Researcher: The starting design is a 64-residue minibinder against an HTH arsR-type domain-containing protein from the DPANN group.

Target, possibly a single domain: MVKKEVKIFKALADETRIKVVEFLKDSEKCVCEIIPMTGKSQPAVSQHLRILSEADILGSRKDGTSIYYRVKDKRVLDAIRMLKQD

Starting design: QNSDSWLDLLLELITKLAELLERLEEDEDMDKDKANEILNKMKEEYKDSPQASKFIEWFQKIMQ

Predicted starting complex, target first:
């Protein structure tokens, strides 16, 4: 049984977090792009990003004063694609 | 139009599956056999949606 997958599904049980993952599907984005996309406050978005990172769904890197996030677990994108397809 | 219907369906499925996973972690009476029974019932509930059926099957493979 896979404790990692439990954490992944719990992290994805939120509309904002699903939208964040979808926003990052094609490229990494900086936090400055993610916050306006969600329409949520910076503290709320930071918490969402932390939850997704702790589940290993997202990875991050610093580039100067900016933090960039990318999708690390591609299976999550496959799950989204299943529901968007056809 | 339909760009949001996939999100509603995905959130609905994930919410149900997250609840199942929580029971597997916390409920001494919940095991993988009972979880598969729940998942099979869920597949029947969503049998008219190929997308939902594929998602539930994907989840079942992860649970194996």
């Amino acid at each position: 049984m896979v404790k990692k997958e439990v954490k992944i599904f719990k992290a994805l049980a939120d509309e904002t977090r699903i939208k964040v993952v979808e926003f990052l599907k094609d490229s990494e984005k900086c936090v400055c792009e993610i916050i306006p996309m969600t329409g949520k406050s910076q503290p709320a978005v930071s918490q969402h990003l932390r939850i997704l990172s702790e589940a290993d769904i997202l990875g991050s890197r610093k580039d100067g004063t900016s933090i960039y996030y990318r999708v690390k677990d591609k299976r999550v994108l496959d799950a989204i694609r299943m529901l968007k397809q056809d | 139009q339909n760009s949001d219907s996939w999100l509603d369906l995905l959130l609905e499925l994930i919410t149900k599956l997250a609840e199942l996973l929580e029971r597997l972690e916390e409920d001494e009476d919940m095991d993988k056999d009972k979880a598969n029974e729940i998942l099979n019932k869920m597949k029947e509930e969503y049998k008219d949606s190929p997308q939902a059926s594929k998602f539930i099957e994907w989840f079942q493979k992860i649970m194996q």

How does the binder sit?

Modeller: The structures and outcomes here are all computed predictions, untested by experiment. The binder's first helix lays Trp6, Leu7, Leu10 and Leu11 around target Ile18, and continues past target Ala13 and Phe9. Its third helix brings Phe55 and Trp58 against target Ala79 and Met82. Each variant is compared with the template, meaning the best design so far.

Researcher: Evaluate Q51S: better binder, worse binder, or equivalent?

Modeller: Predicted to be equivalent, so Gln51 stays. On the third helix, glutamine touches target Met82 and Leu83 and hydrogen-bonds to the Gln85 backbone. Serine keeps target Leu83 and bonds to Asp86 instead, apparently an even trade.

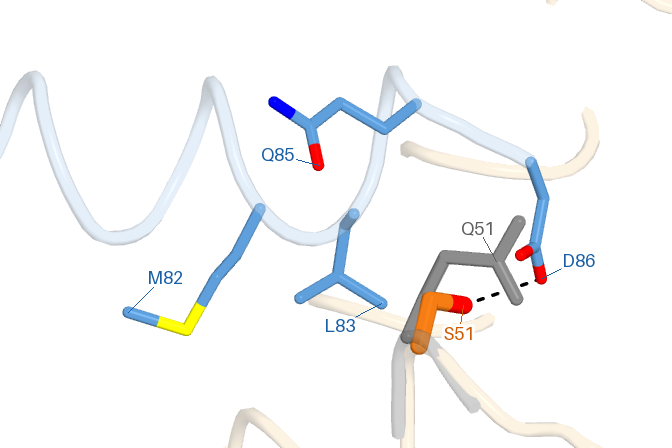
Q51S beside target Met82, Leu83, Gln85 and Asp86, with the old side chain gray, the new one orange and target residues blue. Throughout, dashed lines are the polar contacts of just the one model drawn; a bond that most other predictions lack is treated as absent in the text.

Researcher: Does W58Y help or hurt?

Modeller: Neither, in the prediction, and Trp58 stays. The smaller ring keeps target Met82 but loses Phe9 and Ala79. The contacts don't explain why that costs so little.

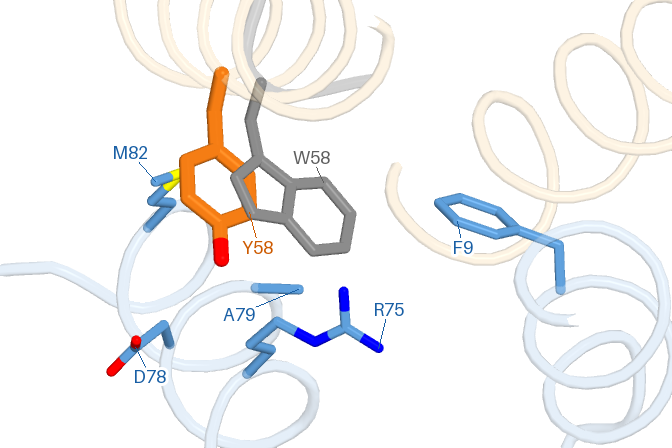
W58Y with target Phe9, Ala79 and Met82.

Researcher: Is L11R with E25V a favourable change?

Modeller: No, it is predicted to be unfavourable, and both are dropped. Leu11 lies against target Ala13, Asp14, Glu15 and Ile18, whereas arginine keeps only Glu15. Farther along the first helix, position 25 trades a faint touch on target Val6 for contact with Lys3. Lost leucine packing may be responsible, but the swaps aren't separated.

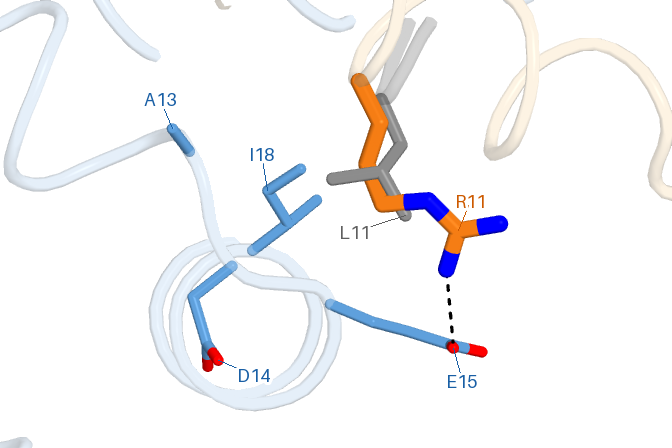
L11R with target Ala13, Asp14, Glu15 and Ile18.

Researcher: How would binding shift if the binder took on A18L?

Modeller: It is predicted to strengthen, and this variant becomes the template. Ala18, on the first helix, hardly reaches target Phe9 and Lys10. Leucine rests against both and adds Val6, probably filling spare room with nonpolar surface, although binder Glu22 loses its packing against target Lys10.

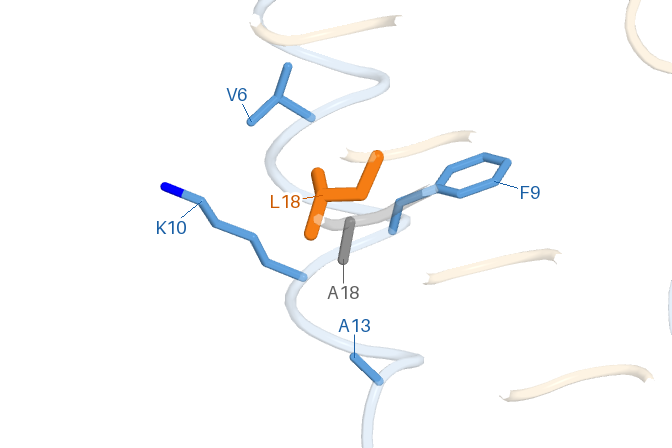
A18L with target Val6, Phe9 and Lys10.

Researcher: Hypothetically, would F55Y make binding worse or better?

Modeller: Worse, as modelled, so Phe55 stays. Tyrosine keeps target Ala79 and Leu83 but loses Met82, while binder Trp6 and Leu10 lose target Glu22 and Ile80 respectively. The added hydroxyl may be poorly accommodated in this greasy patch.

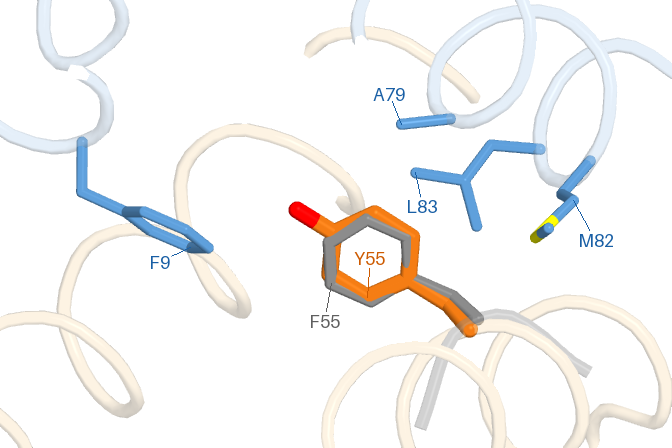
F55Y with target Ala79, Met82 and Leu83.

Researcher: Evaluate K54R: better, worse, or equivalent?

Modeller: Equivalent by prediction, leaving the template unchanged. Lys54, on the third helix, only grazes target Met82 and Gln85. Arginine hydrogen-bonds to both backbones, but binder Phe55 loses target Met82. Exposed hydrogen bonds compete with water, which may limit their value.

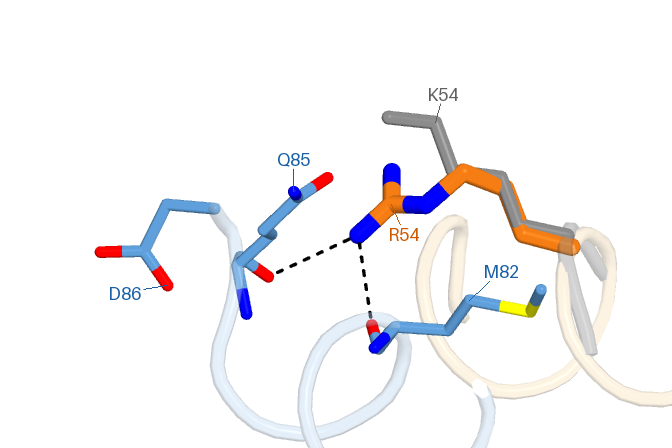
K54R with target Met82, Gln85 and Asp86.

Researcher: Does L11A help or hurt?

Modeller: It hurts predicted binding greatly, so Leu11 stays. Leucine covers target Ala13, Asp14 and Ile18, while alanine makes no lasting contact, and other contacts shift too. This single swap suggests that leucine's nonpolar bulk anchors the first helix.

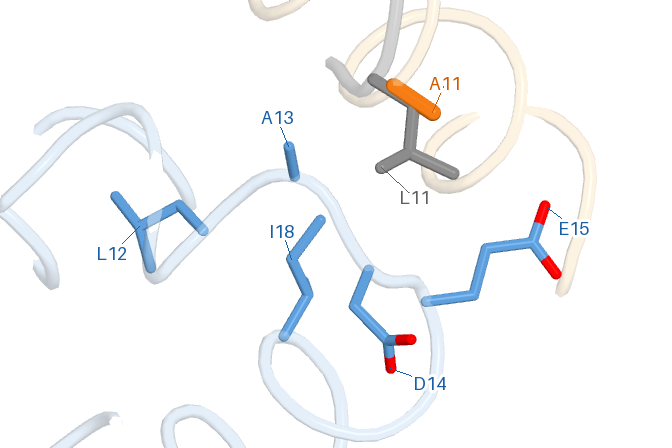
L11A with target Ala13, Asp14 and Ile18.

Researcher: Is L21A favourable for binding?

Modeller: No, the prediction is unfavourable, and the swap is dropped. From the first helix, Leu21 reaches target Val2, Glu5, Val6 and Phe9. Alanine meets only target Met1, presumably leaving that largely nonpolar patch poorly covered.

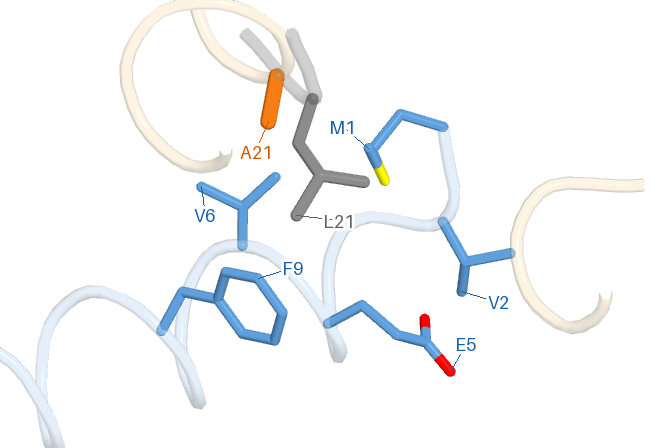
L21A with target Met1, Val2, Glu5, Val6 and Phe9.

Researcher: How would binding shift with S53V?

Modeller: No shift is expected, and Ser53 stays. Neither side chain at this third-helix position holds a contact with the target, which probably explains the indifference.

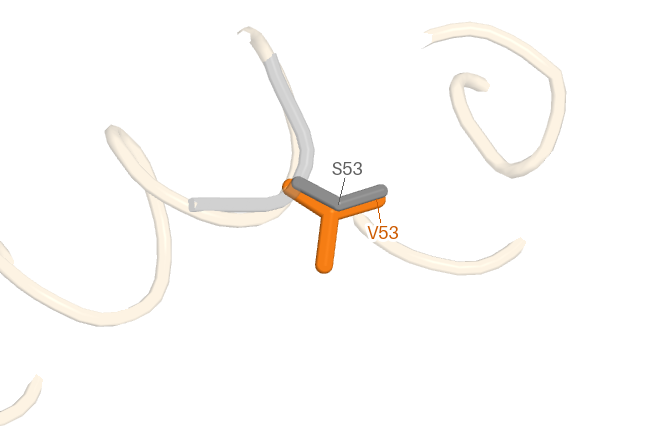
S53V, with no target residue near enough to draw.

Researcher: Would L21T make the binder worse or better?

Modeller: Worse, by prediction, so Leu21 remains. Threonine touches target Met1 and Val6 but gives up Val2, Glu5 and Phe9, and binder Leu18 loses target Val6. Like alanine, it seems too short to replace leucine.

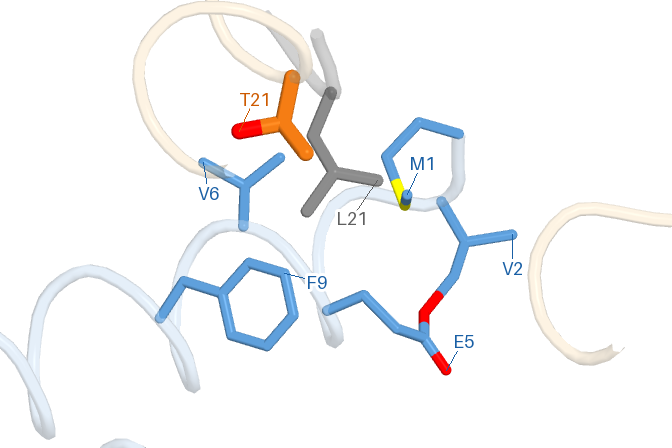
L21T with target Met1, Val2, Glu5, Val6 and Phe9.

Researcher: Evaluate L9F with I14G: better, worse, or equivalent?

Modeller: Predicted to be far worse, and neither is kept. In the template's first helix, Leu9 meets target Leu83, and Ile14 meets target Phe9, Leu12 and Ala13. The variant cannot be placed reliably, so its contacts are unknown. Glycine removes a side chain and tends to destabilise helices, while phenylalanine could crowd its neighbours; either might contribute.

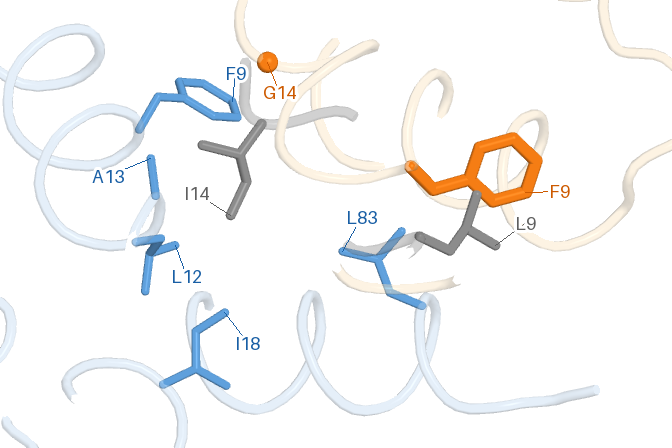
I14G and L9F with target Phe9, Leu12, Ala13 and Leu83.

Researcher: Does L10M help or hurt?

Modeller: It helps predicted binding and joins the template. Methionine touches the same target residues as leucine: Ile18, Ile80 and Leu83. Binder Lys54 gains target Met82 as Phe55 loses it, and binder Trp58 gains target Phe9. The flexible, unbranched chain may fit more comfortably, though the contacts alone don't settle why.

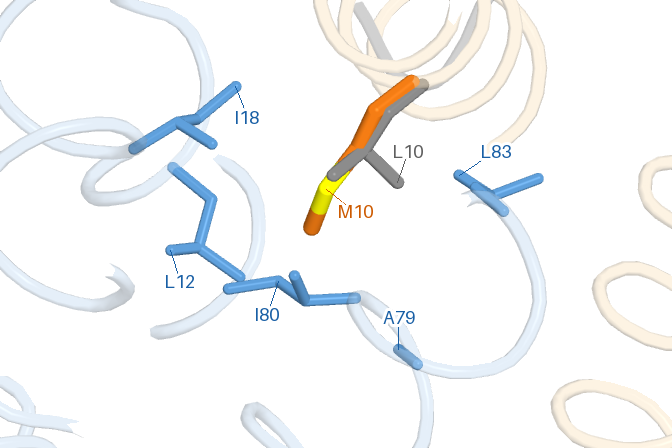
L10M with target Ile18, Ile80 and Leu83.

Researcher: Is K54R together with I62F favourable?

Modeller: Yes, favourable as modelled, and both enter the template. Ile62, on the third helix, only skims target Glu5 and Arg75; phenylalanine settles against both, plus Ile8 and Phe9. Arg54 keeps target Met82, adds Gln85 and hydrogen-bonds to both. K54R alone is neutral on an earlier template, which points toward the new ring, though the swaps may cooperate.

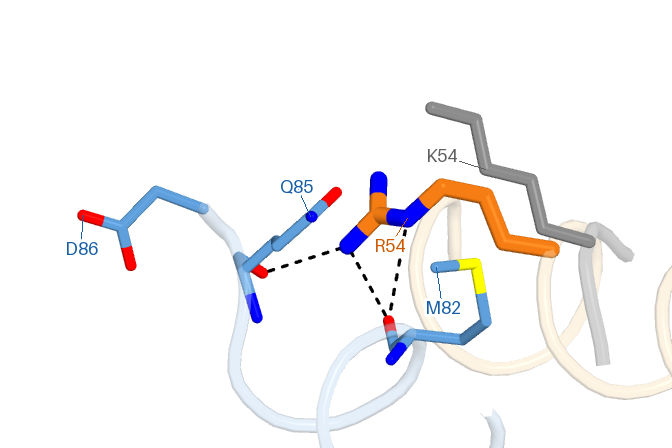
K54R with target Met82, Gln85 and Asp86.

Researcher: How would binding shift with E25Y, Q51N and F55W?

Modeller: It is predicted to weaken sharply, so none is kept. Position 25 moves from target Val6 to Lys3, and Asn51 lacks glutamine's bond to the target Gln85 backbone. Trp55 adds target Phe9 and a bond to the Ala79 backbone, but binder Arg54 and Trp58 lose backbone bonds to target Gln85 and Arg75 respectively. The bigger ring may displace the third helix, although no single swap can be blamed.

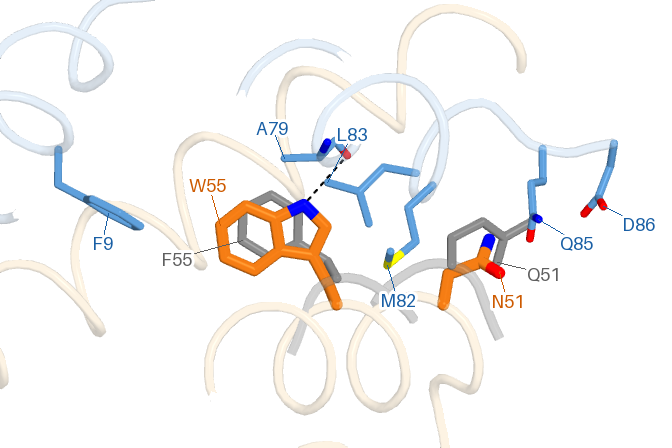
F55W and Q51N with target Phe9, Ala79, Leu83 and Gln85.

Researcher: Hypothetically, would S3I make binding worse or better?

Modeller: Neither, in the prediction, so Ser3 stays. It sits in the binder's opening loop, where neither serine nor isoleucine engages the target consistently on this template.

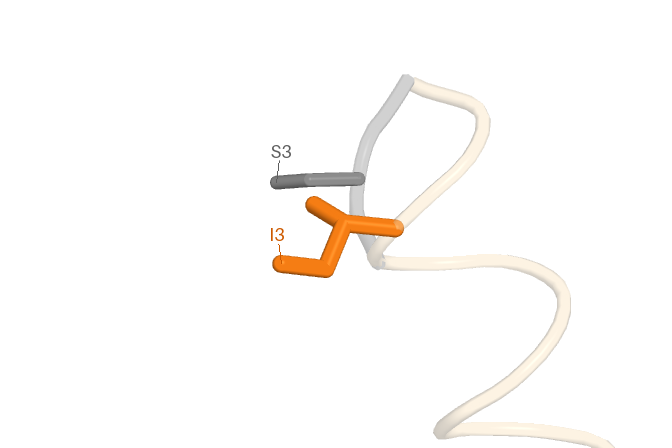
S3I, with no target residue close enough to show.

Researcher: Evaluate E22R with F59W: better, worse, or equivalent?

Modeller: A far worse binder, as computed, and both are dropped. Binder Glu22 forms a salt bridge with target Lys10; arginine, positive like that lysine, holds no contact. On the third helix, Trp59 meets target Phe9 as Phe59 does, while neighbouring contacts rearrange. Charge reversal, extra bulk or both could be the cause.

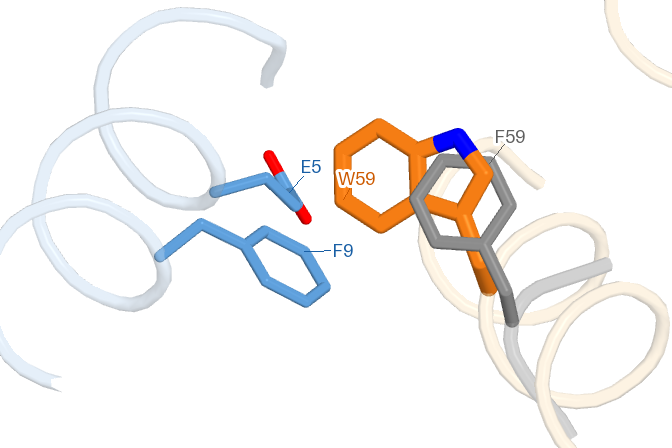
F59W with target Glu5 and Phe9.

Researcher: Does combining D4P, I14V and L39A help or hurt?

Modeller: It helps, by prediction, and all three join the template. Proline makes no lasting contact but removes the loop's Asp4 from near target Glu15, possibly easing repulsion between negative charges. Val14 keeps isoleucine's contacts with target Phe9, Leu12 and Ala13. Position 39, on the second helix, stays off the interface. Binder Leu21 and Leu24 gain target Val6 and Val2 respectively, but the credit can't be assigned to one swap.

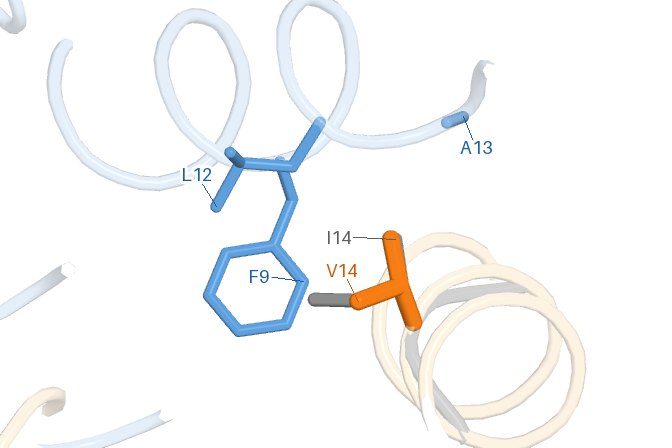
I14V with target Phe9, Leu12 and Ala13.

Researcher: Is L7I a favourable change?

Modeller: It is predicted to be neutral, so Leu7 stays. Both isomers lie against target Glu15, Ile18 and Lys19, suggesting that this first-helix site tolerates either branching pattern.

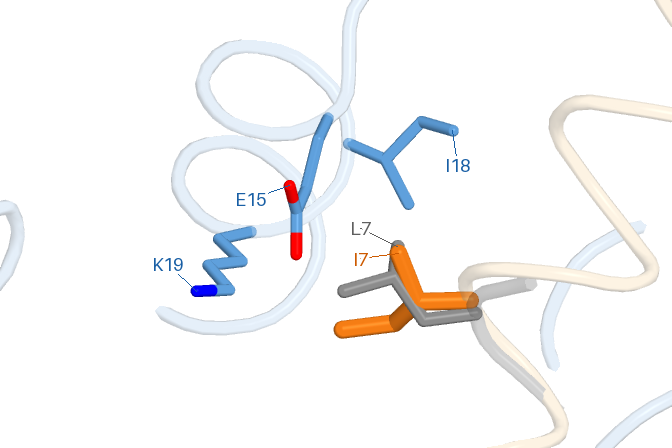
L7I with target Glu15, Ile18 and Lys19.

Researcher: How would binding shift if this template took on S3I?

Modeller: It is not expected to shift, and Ser3 remains. Serine now hydrogen-bonds to target Glu15, whereas isoleucine simply leans against it, and binder Arg54 gains a salt bridge with target Asp86. These changes seem to balance.

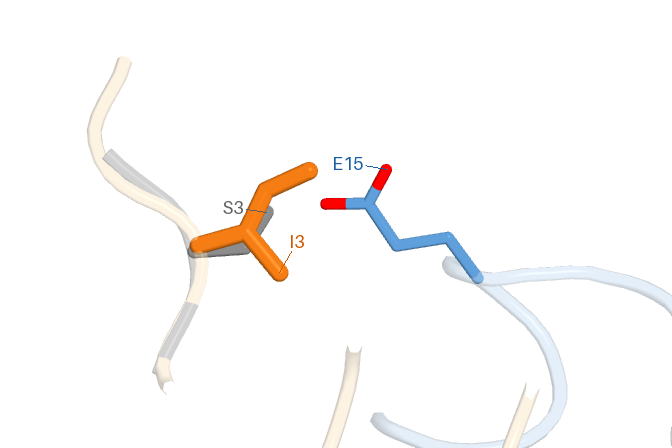
S3I with target Glu15.

Researcher: Which design is best overall?

Modeller: The template carrying D4P, L10M, I14V, A18L, L39A, K54R and I62F. It is predicted to bind far better than the start, and its interface is modelled with confidence.

Final design: QNSPSWLDLMLELVTKLLELLERLEEDEDMDKDKANEIANKMKEEYKDSPQASRFIEWFQKFMQ

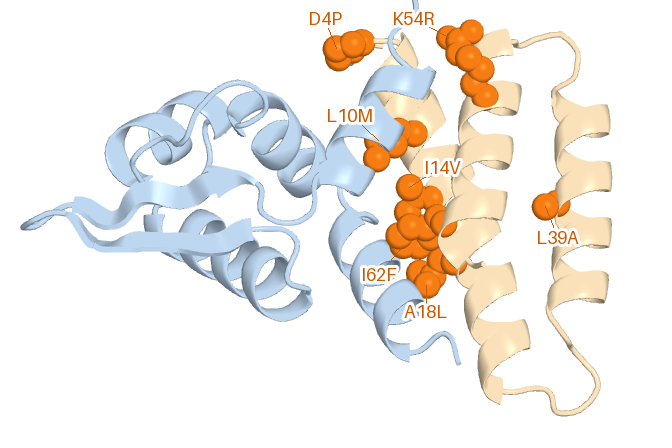
The final complex, with the target pale blue, the binder pale orange and side chains that differ from the start as orange spheres.

Researcher: What does this target want from a binder?

Modeller: The predictions favour a continuous nonpolar face with well-sized side chains. On the binder's first helix, that means leucine at 11 against target Ala13 and Ile18, leucines at 18 and 21 over target Val6 and Phe9, and methionine at 10 against target Ile18, Ile80 and Leu83. Position 14 accommodates isoleucine or valine. On the third helix, they favour phenylalanine at 55 beside target Ala79 and Leu83, and probably another at 62, reaching target Ile8 and Phe9, in company with binder Arg54.

They disfavour shortening binder Leu11 or Leu21, or adding a hydroxyl to Phe55. Less certainly, because the evidence comes from combined swaps, they favour keeping binder Glu22 opposite target Lys10 and avoiding an acid near target Glu15, arginine at 11, glycine at 14, and tryptophan at 55 or 59. Adding or exchanging hydrogen bonds at the rim does little for predicted binding by itself.